Nanobody variants against an HPt domain-containing protein

The target was an HPt domain-containing protein from Cyclobacteriaceae.

Target sequence: MFKYLDREKIFHFFEEEEMVSEMLGLILATNIRELKNLKSIYDSGDYERLRKTCHKSKPTMLYLGSTYLRDELEQVERNIPEKFEDLYPPFLDKIAELEAEIGDFLREISNE

Starting nanobody, numbered sequentially along the chain: DVQLVESGGGLVQPGGSLRLSCAASGRTFSTSSMGWFRQAPGKAREFVVAINWRGRTKDAVSLEGRFTISRDNAKNTVYLQINSLRPEDTAVYYCASTQFAIGVYIFGEEDFAYWGQGTLVTVSS

Folding the sequences together gives this model.
Amino acid sequence: MFKYLDREKIFHFFEEEEMVSEMLGLILATNIRELKNLKSIYDSGDYERLRKTCHKSKPTMLYLGSTYLRDELEQVERNIPEKFEDLYPPFLDKIAELEAEIGDFLREISNE
Amino acid sequence: DVQLVESGGGLVQPGGSLRLSCAASGRTFSTSSMGWFRQAPGKAREFVVAINWRGRTKDAVSLEGRFTISRDNAKNTVYLQINSLRPEDTAVYYCASTQFAIGVYIFGEEDFAYWGQGTLVTVSS
């Protein structure tokens, strides 16, 4: 069973298995990759870009079935720049777990 | 990234019709959901109509079916047909695109990652 992903929600939003597979792959290549690189944006001082990058990925967490991660990301976003360095490392750990779950889910549906 | 450019706005008389266009560029157009929003002077931006990647549409119920969206994937273009124009339809109309191919079940502003500059429609009473 998945900690973050919800199969029912994923199929609700993306519908067909082929589209689910394609969209989860795109989420890995875009939103997940971007969220793993937030520290570099923070270090550059471009906080507006950092906020926009966080904002863009909030709906994606809901499509994956994780209100929890959507809310965690909102807390990171709302606290740029003052609390970012405190909030981001534990969030990044959860994103790594989510990334692994997406990989497992993709393998599960491709082996059928 | 997706870039969106609206056109076709202008001045029209009440009861008239207008067709807006939205030219999209970027690799995700054919699998993106597309929508139109509008913002009247002094009001919040509001949802008008959206179309998903399969061509399925959803419109705002309060607009009484006067707004019709269509898409032409070969031209990377989305259209908004506005009929029976009323003075309260005066607004800046925005084209918007989602990041992913999602159904038409949720179309709040947060679902749309890319936005055009807007095109002004004025309905003179």

All structures and binding outcomes here were computed, not measured.

1. The Y105R, F112Y mutant was predicted to bind more strongly than the starting nanobody and became the baseline. Neither CDR3 position had previously made steady contact. R105 lay against target H12 and hydrogen-bonded to it, including its backbone, while Y112 only grazed target P59. Binder R56 also gained a salt bridge to target E15, although Q99 lost its bond to the target K56 backbone. Arginine's reach plausibly helped, but the swaps were not tested separately.

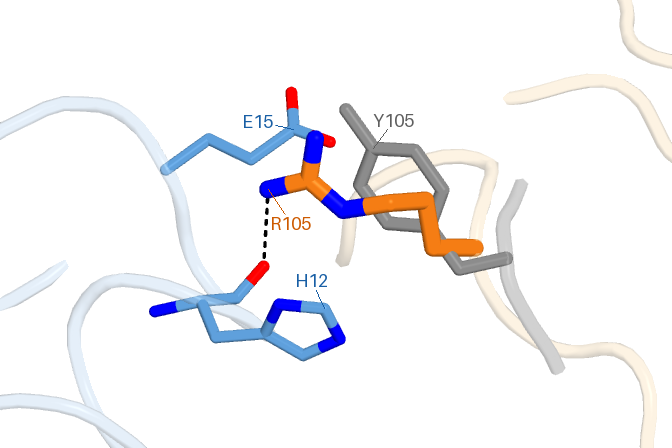
Y105R near target H12 and E15, with the old side chain gray, the new one orange and target residues blue. These views use one predicted model apiece and draw its polar contacts as dashes; the discussion ignores those that don't recur across predictions.

2. Given R56Q in CDR2 and G103A, R105H and Y114N in CDR3, expected binding was greatly diminished, with no reliable pose. Glutamine lacked the charge R56 had paired with target E15, and histidine lacked R105's reach toward target H12. Alanine may also have crowded the spot where G103 bonded backbone to backbone with target F13.

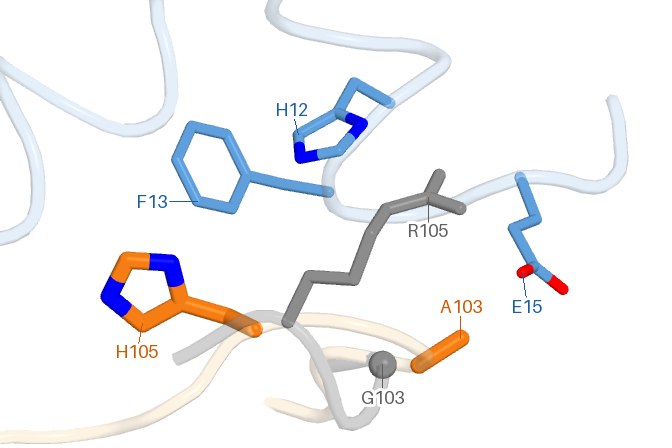
G103A and R105H with target H12, F13 and E15.

3. T98P, F100A, I102V and E110D, all in CDR3, left the modelled hold on the target far looser and the pose uncertain. F100 had nestled among target M23, L26, I27, N31 and T60, and I102 against target F13, F14 and Y63. Shrinking both probably left this largely hydrophobic surface underfilled. T98 and E110 had made only glancing contacts.

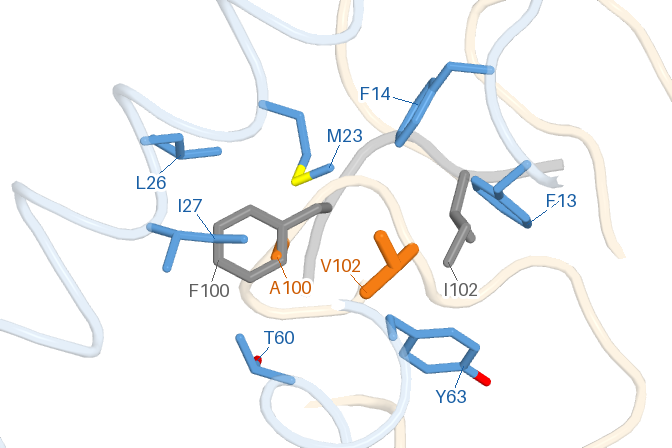
F100A and I102V with target F13, F14, M23, L26, I27, T60 and Y63.

4. Scoring G103L, D111S and Y112N suggested much poorer binding, and the nanobody could not be placed with confidence. Leucine added bulk where glycine had approached the target F13 backbone, a plausible source of trouble. The other CDR3 swaps changed D111, whose backbone had bonded to target Y63, and the peripheral Y112.

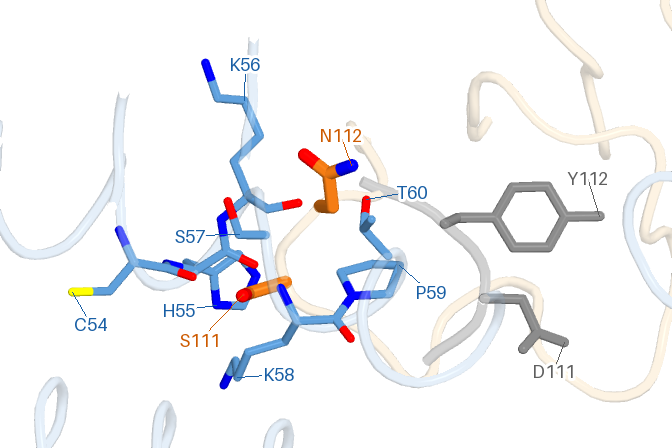
D111S and Y112N, overlaid on the baseline pose, beside target residues C54 to T60.

5. In the R56S, I102P mutant, predicted recognition of the target was far poorer than in the baseline. No dependable pose emerged. Serine could not reproduce the CDR2 salt bridge to target E15. Proline replaced the isoleucine resting on target F13, F14 and Y63, and its ring may have distorted CDR3 right beside G103.

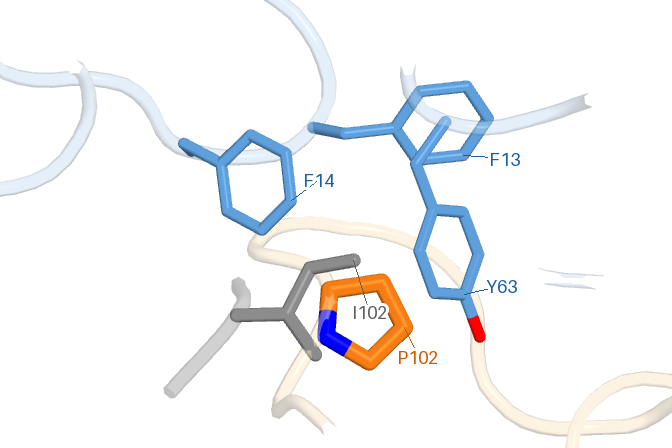
I102P with target F13, F14 and Y63.

6. The A101S, I102P mutant was a much weaker predicted binder, again without a trustworthy pose. Serine put a polar hydroxyl where A101 had touched target M23. R56 was intact this time, which cast more suspicion on the proline shared with mutant 5, though it was never tested alone.

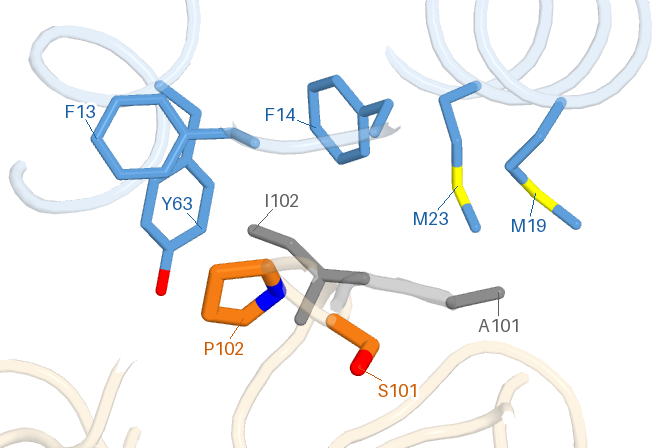
I102P and A101S with target F13, F14, M19, M23 and Y63.

7. With F100Y, G103F, R105N and Y112R, expected binding fell sharply and the pose was unresolved. Tyrosine brought a hydroxyl to F100's mostly nonpolar site, and phenylalanine put a large ring at the backbone contact with target F13. Either might have fitted badly. The other swaps shortened the side chain facing target H12 and added charge near target P59.

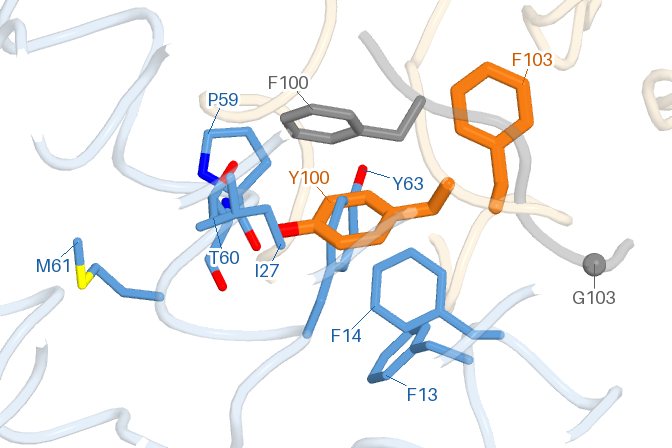
F100Y and G103F, overlaid on the baseline pose, with target F13, F14, I27, P59, T60, M61 and Y63.

8. R54K, F100S and I102V greatly loosened the predicted hold, leaving no convincing pose. Lysine kept the positive charge that R54 in CDR2 had offered target E16. The likelier cost lay in CDR3, where a small polar serine and a shorter valine could cover much less of the target's hydrophobic patch.

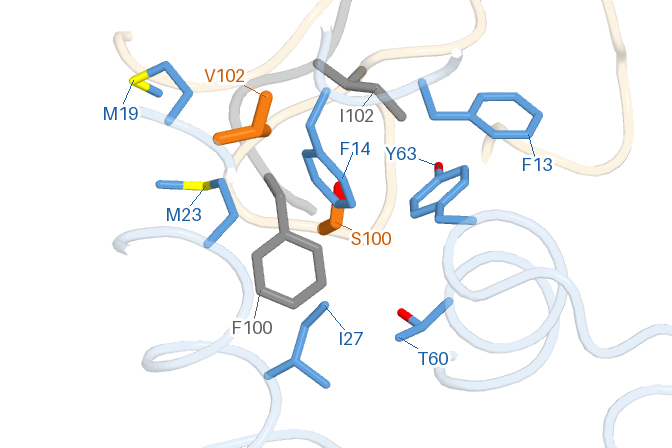
F100S and I102V, overlaid on the baseline pose, with target F13, F14, M19, M23, I27, T60 and Y63.

9. Scoring Q99E, A101S and Y112F pointed to much poorer binding. Position 99 traded a hydrogen bond to target N31 for a salt bridge to target K56, S101 still touched target M23, and F112 lost the faint contact with target P59. Elsewhere, binder T31 and W53 gained packing, while R105 stopped resting on target H12 and D111 lost its backbone bond to target Y63. These mixed changes did not clearly explain so large a drop.

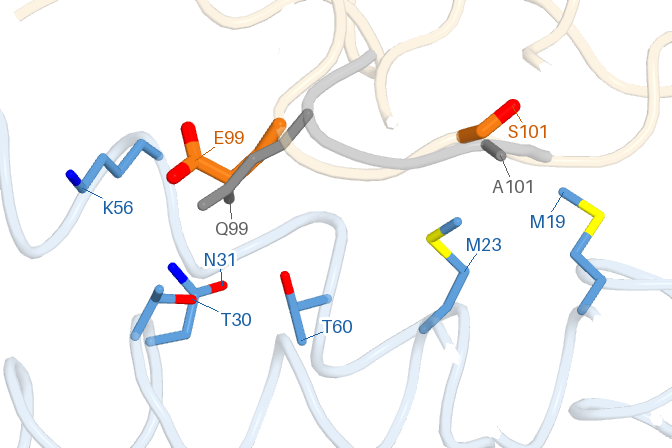
Q99E and A101S with target M19, M23, T30, N31, K56 and T60.

10. In the F100S, E110Q, A113F mutant, modelled recognition was far below the baseline's and no pose was reliable. Serine again removed the ring lying against target M23, L26 and I27. Farther along CDR3, E110Q removed a charge near target P59 and L62, and A113F added bulk where alanine had just brushed target K56 and P59.

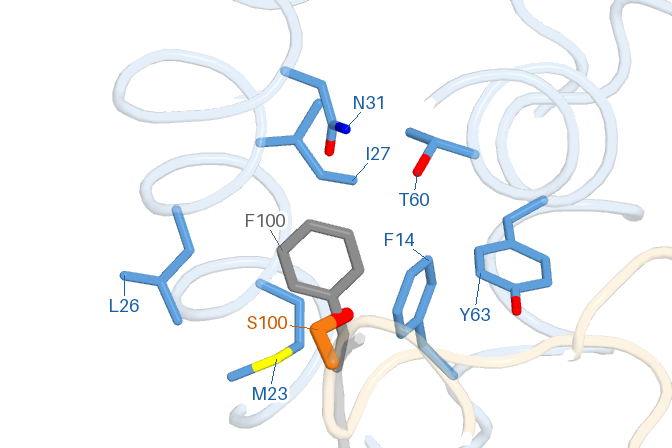
F100S, overlaid on the baseline pose, with target F14, M23, L26, I27, N31, T60 and Y63.

11. The R105W, Y112P mutant was predicted to bind far more weakly, with its placement in doubt. A rigid indole replaced the flexible arginine bonded to target H12. Y112 had contributed little direct contact, but proline there could have reshaped CDR3 next to D111's backbone bond to target Y63.

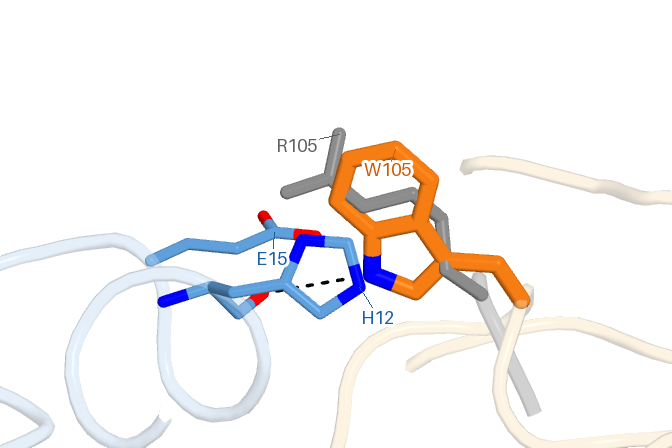
R105W with target H12 and E15.

12. Given W53I, R54H, F100I and A113W, expected binding was severely diminished and no credible pose was found. In CDR2, the swaps removed the ring lying on target M19 and the arginine paired with target E16. In CDR3, branched isoleucine may have matched F100's site poorly despite being hydrophobic, and tryptophan may have been too large beside target K56 and P59.

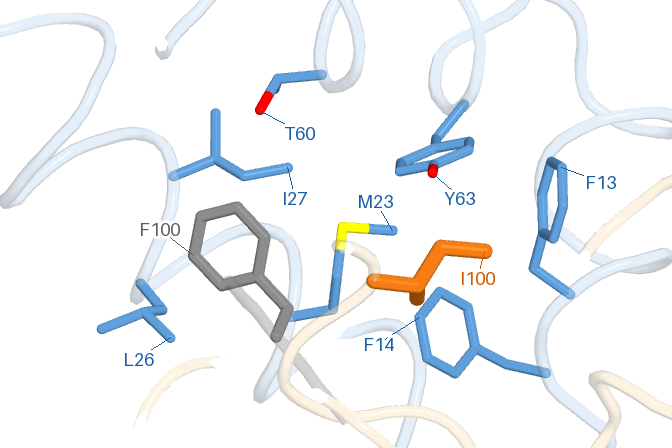
F100I with target F13, F14, M23, L26, I27, T60 and Y63.

13. T98L and Y114M left the computed hold much looser and the pose unsettled. T98 had only skimmed target Y63, and Y114 target K56, so lost contacts did not explain the result. These residues sat at the two ends of CDR3 and may have supported the loop's shape.

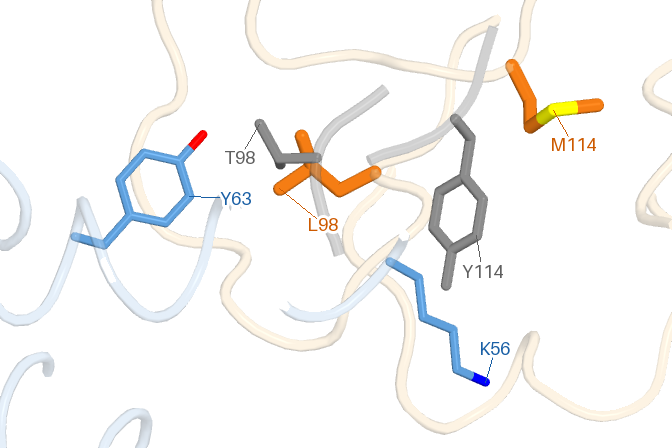
T98L and Y114M with target K56 and Y63.

14. Scoring F100L and R105K indicated far poorer binding, although both swaps were conservative. L100 kept most of phenylalanine's neighbors, losing target N31 and adding target F14 and Y63. K105 still lay against target H12 but no longer hydrogen-bonded to it. Leucine may have filled the site less snugly than a flat ring, but the contacts gave no clear account of the size of the loss.

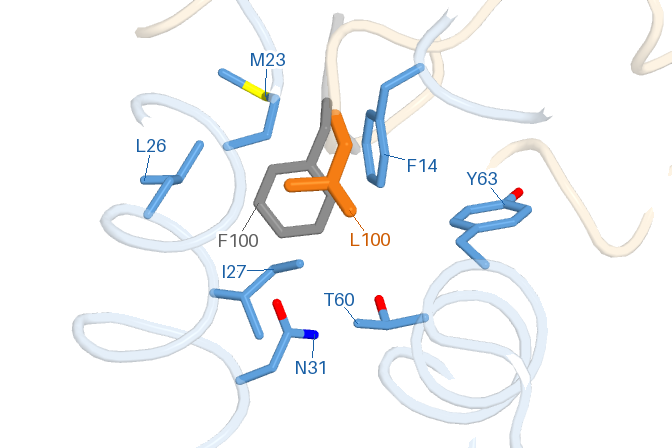
F100L with target F14, M23, L26, I27, N31, T60 and Y63.

15. In the R105V, E110D, D111E mutant, predicted recognition improved, and it became the baseline. D110 settled against target L62, which glutamate had only brushed. The longer E111 reached target F13 and kept the backbone bond to target Y63. V105 made no steady contact, but neighboring V104 now leaned on target H12 and F13. The added packing seemed to compensate for arginine's hydrogen bonds, which were evidently dispensable here.

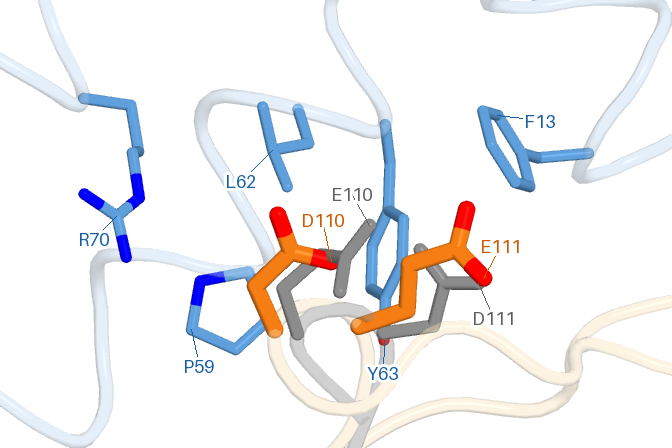
D111E and E110D with target F13, P59, L62, Y63 and R70.

16. The R54G, Q99E, E111D, Y112F mutant was a far weaker predicted binder than this baseline and had no dependable pose. Glycine removed the side chain that formed the salt bridge to target E16, and aspartate shortened the one that had reached target F13. Both were plausible costs, but could not be separated from the swaps at Q99, which had bonded to target N31, and at Y112.

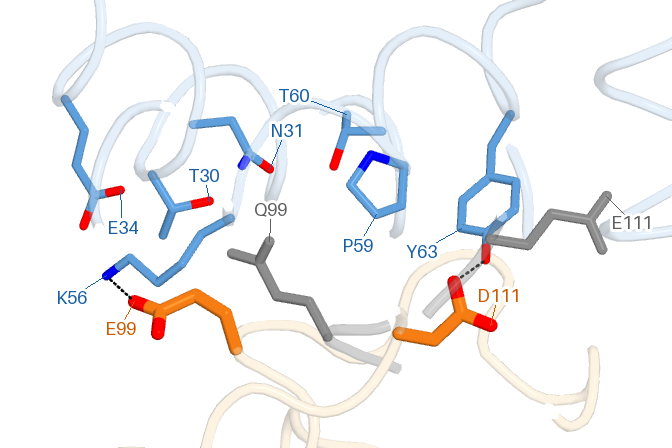
Q99E and E111D with target T30, N31, E34, K56, P59, T60 and Y63.

17. Given W53R, Q99E, V105R and E111L, expected binding improved, and all four swaps were carried into the baseline. R53 kept tryptophan's contact with target M19 and added a salt bridge to target E22. E99 gave up the bond to target N31 to pair with target K56, so this swap, also present in mutants 9 and 16, was not prohibitive in itself. L111 lay against target F13, L62 and Y63 with its backbone bond intact, and leucine likely suited these nonpolar surfaces better than an acid. R105 again engaged target H12, while V104 exchanged its packing for a backbone bond to target E15.

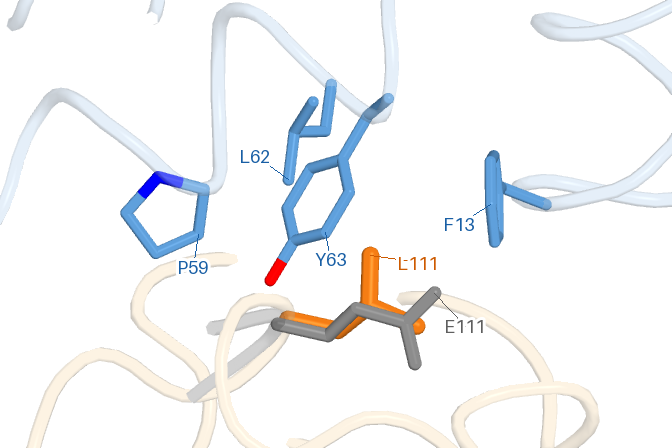
E111L with target F13, P59, L62 and Y63.

18. F100P and G103H made the modelled hold far looser, with no reliable pose. Proline removed the aromatic ring from the target's hydrophobic patch and constrained the CDR3 backbone. Histidine, like the earlier replacements for G103, may have obstructed the close approach to target F13.

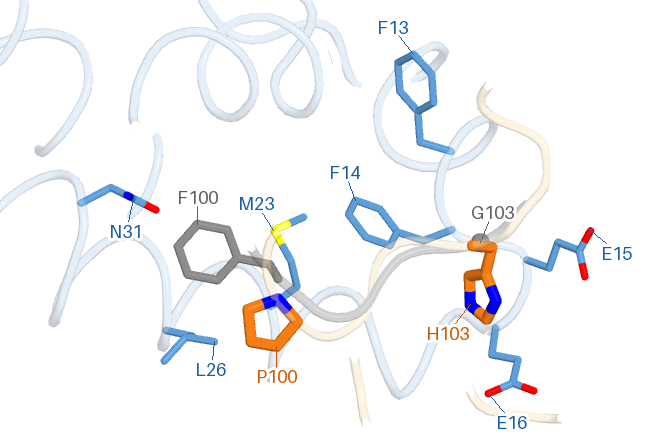
F100P and G103H with target F13, F14, E15, E16, M23, L26 and N31.

19. Scoring F100S and L111G suggested much poorer binding, and the pose was uncertain. Together the swaps stripped out the hydrophobic side chains that had covered target M23, L26 and I27 on one side and target F13, L62 and Y63 on the other, probably leaving too little to anchor CDR3.

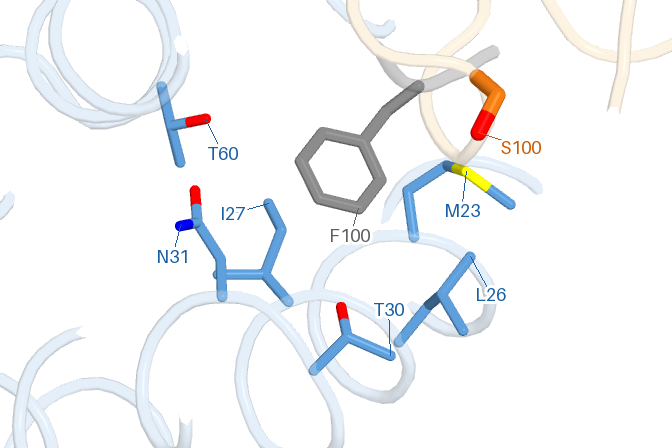
F100S, overlaid on the baseline pose, with target M23, L26, I27, T30, N31 and T60.

Mutant 17 was the best design overall, with a confidently modelled interface and far better predicted binding than the starting nanobody. It differed from the start by W53R, Q99E, Y105R, E110D, D111L and F112Y.

Final sequence: DVQLVESGGGLVQPGGSLRLSCAASGRTFSTSSMGWFRQAPGKAREFVVAINRRGRTKDAVSLEGRFTISRDNAKNTVYLQINSLRPEDTAVYYCASTEFAIGVRIFGEDLYAYWGQGTLVTVSS

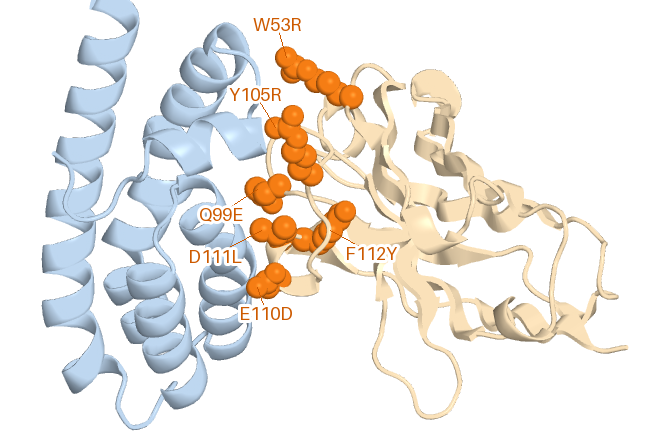
The final complex, with the target pale blue, the binder pale orange and side chains that differ from the start as orange spheres.

The predictions favored a hydrophobic CDR3 center on the target's helices: F100 against target M23, L26 and I27, a small A101 beside target M23, I102 against target F14 and Y63, and L111 against target F13, L62 and Y63. They also favored glycine at binder position 103, bonded to the target F13 backbone.

Around that center, the favored design matched the target's charges. CDR2 arginines R53, R54 and R56 paired with target E22, E16 and E15, respectively, and binder E99 with target K56. D110 rested on target L62. R105 served target H12, although valine there was tolerated when V104 took over the contact.

The predictions argued against replacing F100, even with leucine or tyrosine, enlarging G103, shrinking I102, putting proline into CDR3, adding bulk at A113, losing R54 or R56, or disturbing T98 and Y114 at the loop's base. Every mutant carried several swaps, so these preferences were inferred from combinations, with the most consistent support for keeping F100 and G103.